# A minibinder for a polymerase beta nucleotidyltransferase domain

The target is a bacterial polymerase beta nucleotidyltransferase domain-containing protein.

Target sequence: MISVSEGQLKIILDIIREFVPHCEVRAFGSRYKWTAKVYSDLDLSIEGEDKLDWTLMENIQEAFQESDLPFRVDILDWNAISPEFKKVIEQGYEVIYTA

Starting binder: SIAYQNARRGSEVLIRIAESLRDKFKPRQKKILDEKVAKLKNALKNFESEAIILALLHKLYSHLSIHIGYALMRSLRNIKDPEDKKIMRRYFDF

The predicted pose of the binder on its target:
Amino acid sequence: MISVSEGQLKIILDIIREFVPHCEVRAFGSRYKWTAKVYSDLDLSIEGEDKLDWTLMENIQEAFQESDLPFRVDILDWNAISPEFKKVIEQGYEVIYTA
Amino acid sequence: SIAYQNARRGSEVLIRIAESLRDKFKPRQKKILDEKVAKLKNALKNFESEAIILALLHKLYSHLSIHIGYALMRSLRNIKDPEDKKIMRRYFDF
């Protein structure tokens, strides 16, 4: 269970539904209990069928930056990260959205 | 380990590219870039784990605009050192 409020989760899921409704989104890193503090970044991995284009990623990042969330959200494209980093994420994550 | 040394060397290459591209970032993005570079530099200095270094490496260049993405791809293609280029191809498709 990721370390965000119900209201924060609604903001996160609303952005995901708007931009990547057909992807699986996993939360990992400090808010999945690696280490979490009130202002720790939220790390999201987005998995579509293929690599996501850069404009879509830019629009998602901008939507999070313009939101009322009190922390930064870093997004990564599952299909664009290295196999080594995939193994790191696989050690601990929570699926927060699936199509 | 070799995987660890590749992650460190790749991070050093990526930092140099990020610093060379700083003028292409908007002010808010530039502030975020500087924070991420500092975190990665500190992780390298402190010999943090491979997992931490890989996370910071992959988060450093989060695409904030298509123009920055094209500039990054051009910088990667223009790497002169063949070993640096080989290492960067582990982490980026270019």

Every structure and binding outcome here is a computer prediction, not a measurement.

## The aspartate patch and the periphery

The first trial makes Lys36Tyr/Lys59Arg in the binder. Both lysines form salt bridges with target Asp74, and Lys59 also pairs with target Asp43 and rests against Leu76. The double mutation is predicted to be strongly deleterious, and the starting binder remains the working design. No reliable bound structure emerges. Lost charge at position 36 or arginine's bulkier tip at 59 could be responsible.

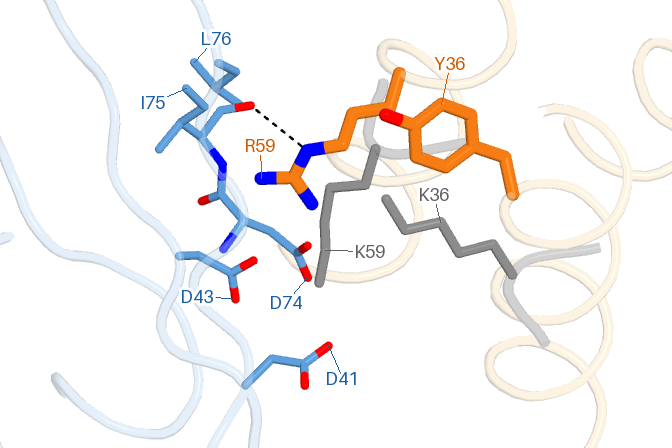
Lys36Tyr/Lys59Arg near target Asp41, Asp43 and Asp74, with old side chains gray, new ones orange and target residues blue. Only one of the repeated predictions is pictured each time, with dashes for its possible hydrogen bonds; a bond that most other predictions lack is treated as absent in the text.

Ile87Val shortens a side chain in binder helix 5 that has no lasting contact with the target. It is predicted to be neutral and is not kept. Valine makes no steady contact either, which probably explains the indifference.

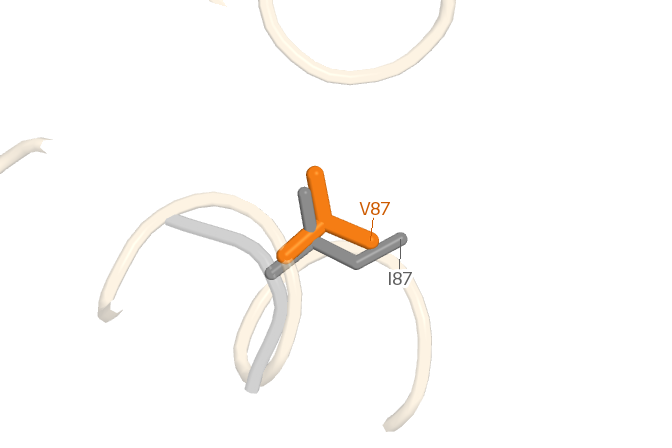
Ile87Val, with no target residue close enough to be drawn.

Lys59Asp/Gly69Met changes the lysine bridging target Asp43 and Asp74, along with a glycine that grazes target Trp54. The variant is predicted to bind far more weakly and cannot be placed with confidence. An acid facing two aspartates suggests repulsion, though the methionine may contribute.

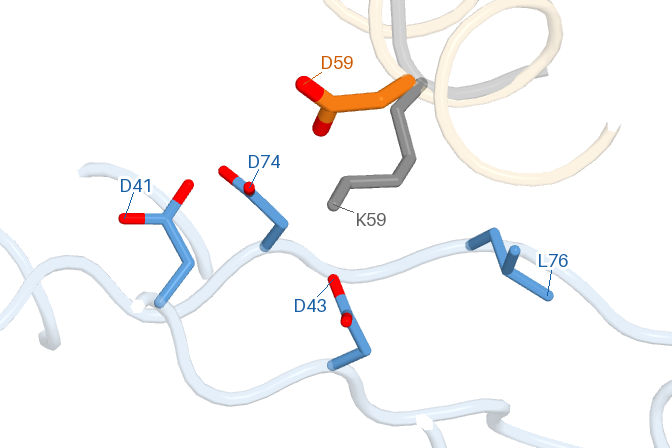
Lys59Asp beside target Asp41, Asp43, Asp74 and Leu76.

## Around the target helix bearing Glu84 and Val88

In Ala51Val/Arg90Gln, the original alanine sits against target Val88 and the arginine forms a salt bridge with target Glu84. Predicted binding is weaker. Valine still meets Val88, but glutamine only brushes target Ser82 and Glu84, and binder Leu54, His58 and Lys59 each lose some packing. Both the missing charge pair and crowding by valine are plausible causes.

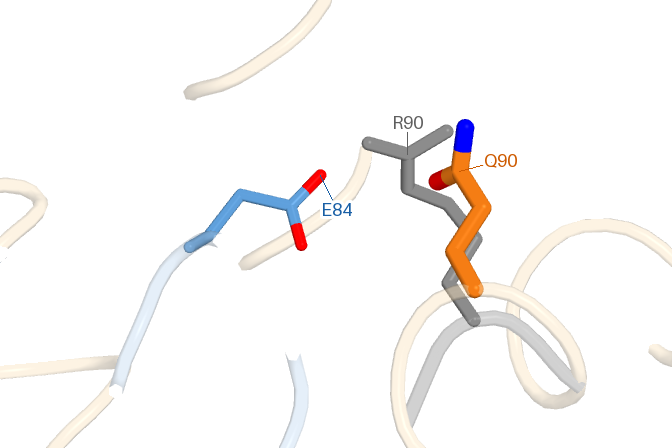
Arg90Gln beside target Glu84.

Ile68Val trims a binder loop residue with no steady partner on the target. The prediction is neutral, and the working design stands. Valine also stays clear of the target, and the accompanying loss of packing between binder Lys59 and target Asp43 appears to cost little.

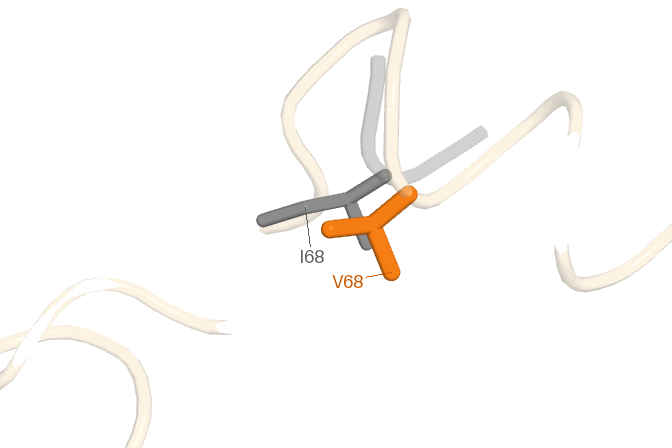
Ile68Val, with no target residue within drawing range.

Ser20Lys/Ala51Ile alters a helix 1 serine that lacks stable target contacts and the alanine facing target Val88. This pair is predicted to be highly deleterious, leaving no dependable binding geometry. Branched isoleucine may be too large for the alanine's space, although its effect cannot be separated from the lysine's.

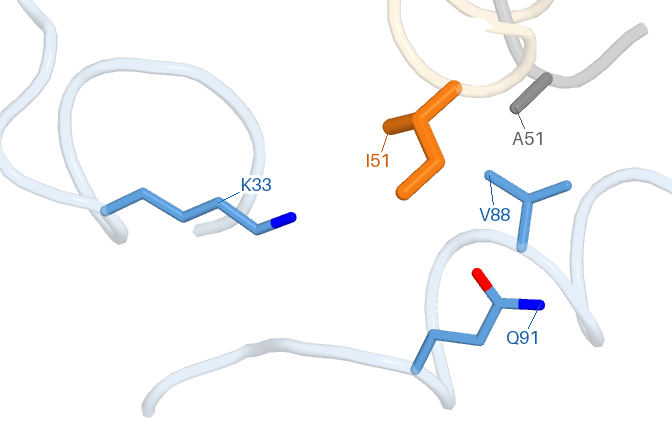
Ala51Ile near target Lys33, Val88 and Gln91.

## The Trp54 surface

Ile66Arg replaces a helix 3 residue that lies against target Trp54 and makes a backbone hydrogen bond with target Glu58. Much weaker binding is predicted, with no convincing arrangement of the complex. Despite the nearby glutamate, a long, charged side chain probably fits poorly on this partly nonpolar surface.

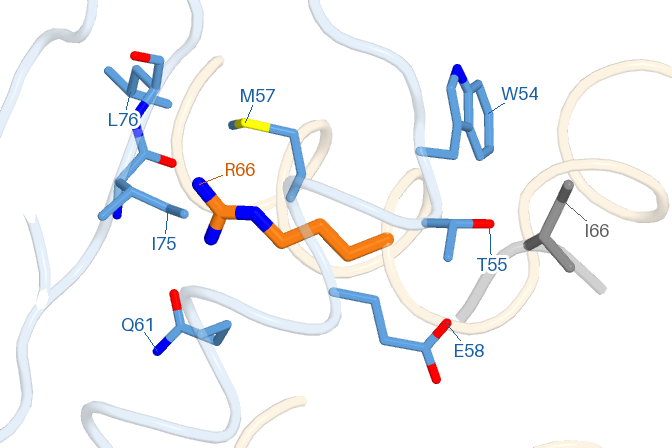
Ile66Arg laid onto the earlier design's pose, near target Trp54, Met57, Glu58 and Ile75.

Gly69Ile adds a side chain in helix 4, where glycine scarcely reaches target Trp54. The mutation is predicted to be neutral and is set aside. Isoleucine does settle against the tryptophan, so there seems to be room, but the added nonpolar contact brings no evident gain.

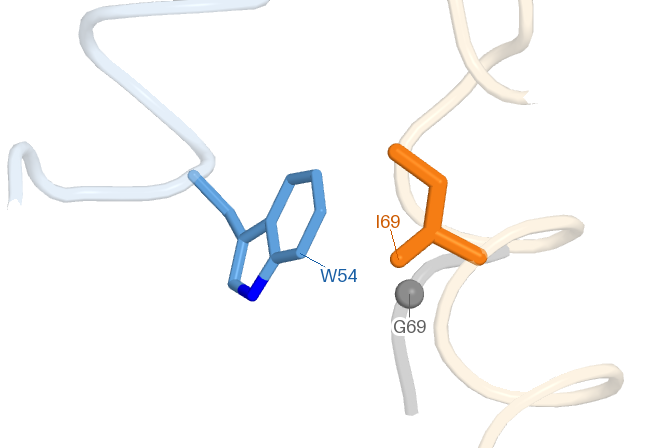
Gly69Ile beside target Trp54.

## Contacts at target Glu84 and Lys51

Leu54Phe exchanges a helix 3 leucine nestled against target Glu84 and Phe85. The variant is predicted to bind much more weakly, and its position on the target becomes uncertain. A rigid aromatic ring may not fit where leucine does.

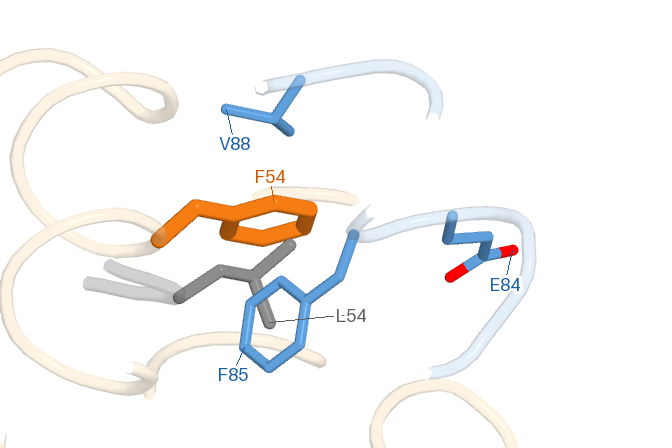
Leu54Phe near target Glu84, Phe85 and Val88.

Asp93Gln removes a charge from the binder's terminal loop, where aspartate forms a salt bridge with target Lys51. It is predicted to be strongly beneficial and enters the working design. Glutamine holds Lys51 through a hydrogen bond instead. Elsewhere, binder Arg28 and Gln29 gain hydrogen bonds to target Gln65, and binder His58 gains one to the backbone of target Ser82, while binder Leu54, His58 and Lys59 shed some packing. The benefit may therefore come from a resettling of the whole interface, since the local exchange alone does not explain it.

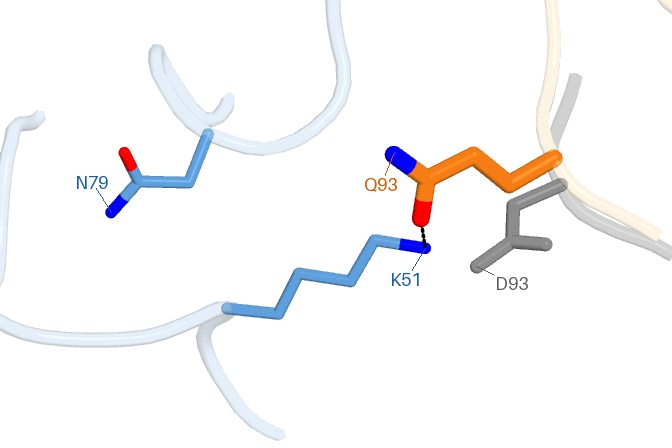
Asp93Gln near target Lys51 and Asn79.

Leu54Trp enlarges the leucine that now leans only on target Glu84. The predicted effect is severely deleterious. Tryptophan spreads over target Glu84, Phe85 and Val88, and binder Tyr91 reaches Glu84, but binder Ser65 parts from target Trp54. As with phenylalanine, bulk here may keep helix 3 from seating properly.

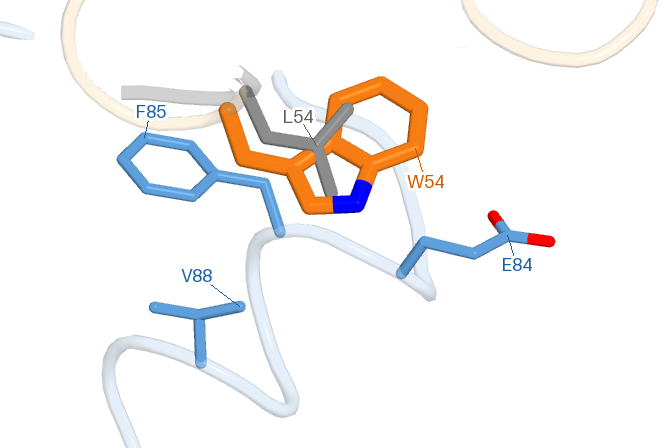
Leu54Trp near target Glu84, Phe85 and Val88.

## Binder helix 2 against Gln65 and Arg72

Arg28Tyr/Ile52Glu replaces an arginine that touches target Gln65, hydrogen bonds to its backbone and pairs with target Glu66, plus an isoleucine with no steady target contact. The variant is predicted to bind more tightly, and both mutations join Asp93Gln in the working design. Tyrosine retains only the packing against Gln65, Glu52 finds no lasting partner, and binder Lys59 lets go of target Asp74. These contacts do not explain the gain, and neither mutation can be credited alone.

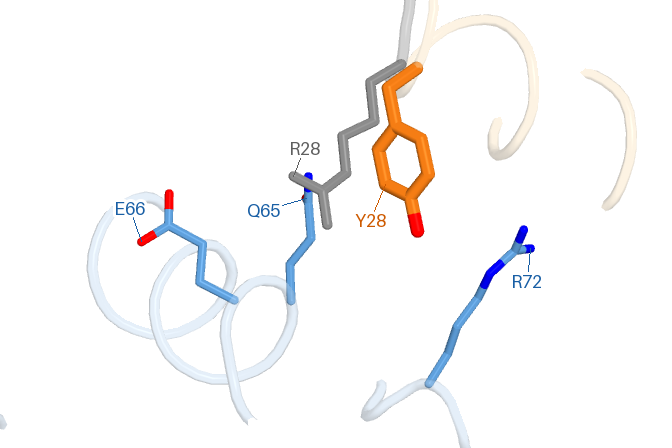
Arg28Tyr near target Gln65, Glu66 and Arg72.

Ile32Val shortens a residue that by now only skims target Arg72. Predicted binding is essentially unchanged, so isoleucine stays. Valine rests against Arg72, and binder Lys31 no longer holds its positive charge near that arginine, but these adjustments seem to matter little.

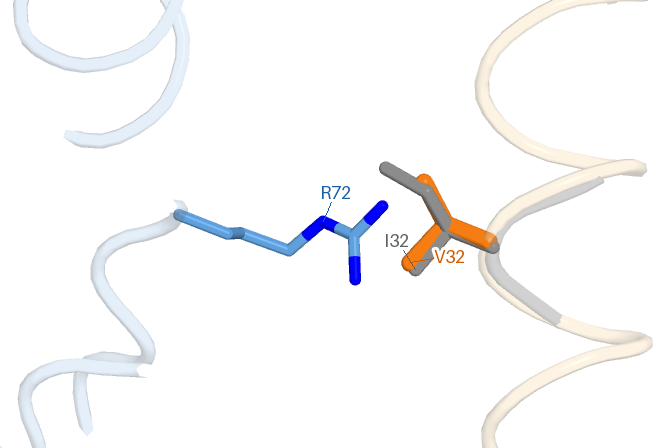
Ile32Val beside target Arg72.

## Along binder helix 3

Ile66Asn puts a polar amide where isoleucine now contacts target Met57, Glu58 and Ile75. It is predicted to be neutral and is not carried forward. Asparagine keeps only the Met57 contact, while binder His67 gains a hydrogen bond to Glu58 that may offset the lost packing. Given the arginine result, compactness may count for more here than hydrophobicity.

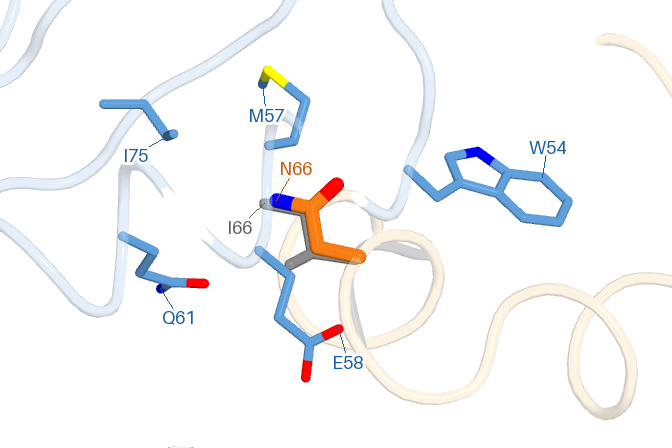
Ile66Asn among target Trp54, Met57, Glu58, Gln61 and Ile75.

Ala51Phe changes only the alanine that abuts target Val88. Far weaker binding is predicted. Phenylalanine still touches Val88, so the contacts offer no direct explanation. All the variants with a larger residue here fare worse, however, which suggests that the two helices need to approach closely.

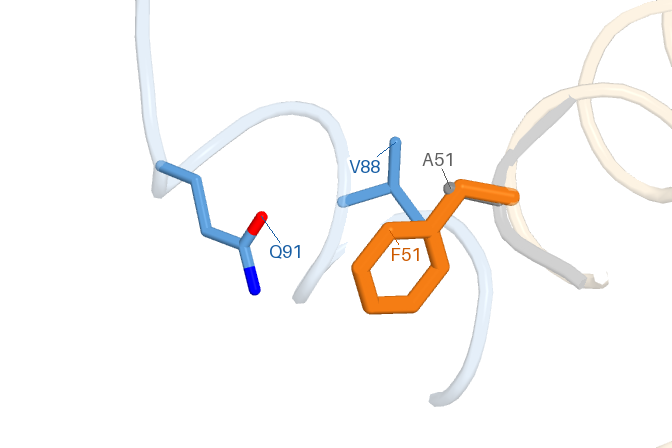
Ala51Phe near target Val88 and Gln91.

Ile66His/Phe92Arg replaces the isoleucine lying across target Met57, Glu58 and Ile75, and a loop phenylalanine in glancing contact with target Ala80. The combination is predicted to be strongly deleterious and yields no trustworthy complex. Histidine's ring may fit less easily than isoleucine or asparagine, but the new arginine could equally be at fault.

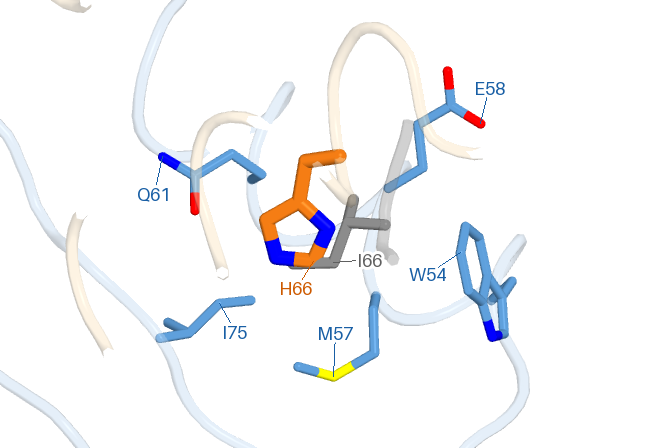
Ile66His among target Trp54, Met57, Glu58, Gln61 and Ile75.

Lys36Arg/Leu54Val alters the lysine paired with target Asp74 and the leucine against target Glu84. This variant is predicted to bind far more weakly. Arginine preserves the salt bridge, binder Lys59 regains its own to Asp74, and valine shifts to target Phe85 as binder Tyr91 meets Glu84. Meanwhile, binder Gln29 and Ser65 lose their respective contacts with target Gln65 and Trp54. The Tyr91 and Ser65 changes echo Leu54Trp, hinting that position 54 helps seat the helix, although Lys36Arg may share the blame.

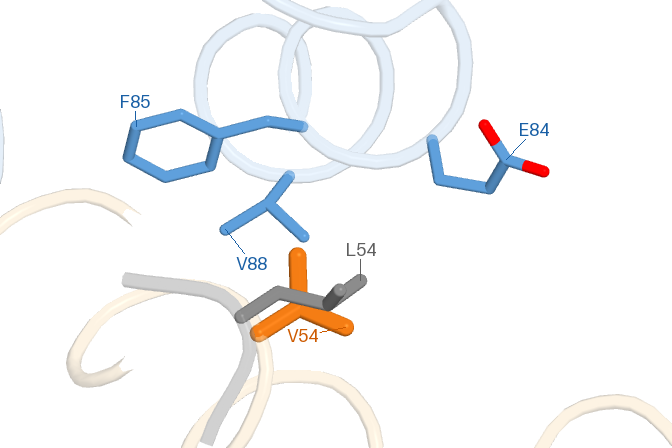
Leu54Val near target Glu84, Phe85 and Val88.

## The interface as a whole

The best design carries Arg28Tyr/Ile52Glu/Asp93Gln and is predicted to bind far more tightly than the starting binder, with a confidently modelled interface.

Final binder: SIAYQNARRGSEVLIRIAESLRDKFKPYQKKILDEKVAKLKNALKNFESEAEILALLHKLYSHLSIHIGYALMRSLRNIKDPEDKKIMRRYFQF

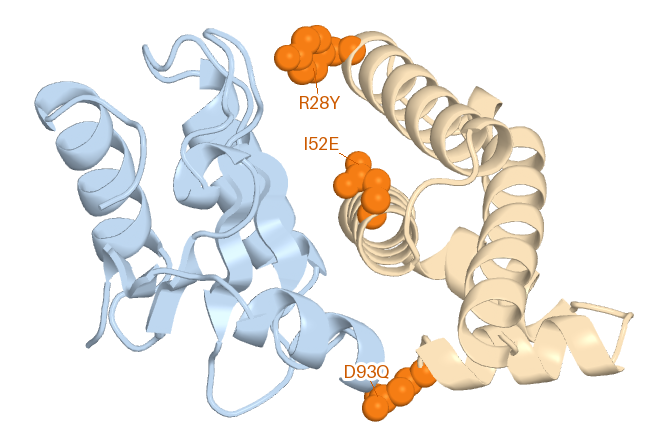
The final complex, with the target pale blue, the binder pale orange and side chains that differ from the start as orange spheres.

The predictions favor a binder that matches the target's charges: lysines at 36, 39 and 59 face target Asp74, Asp41 and Asp43, and binder Glu35 faces Arg72. They favor neutral glutamine over aspartate at 93, opposite target Lys51, and tyrosine at 28 together with glutamate at 52.

Along helix 3, the preferred residues are a small alanine at 51, leucine at 54 and a compact side chain, isoleucine or asparagine, at 66. Binder His58 hydrogen bonds to target Ser82 and touches Ile81 and Phe85, while binder Ser65, Tyr70 and Met73 cover target Trp54, though none of these positions is varied.

The predictions most clearly disfavor aromatic bulk at 51 or 54 and arginine at 66. On the less certain evidence of paired mutations, they also argue against replacing Lys36 or Lys59, shortening Leu54, or giving up the salt bridge from binder Arg90 to target Glu84.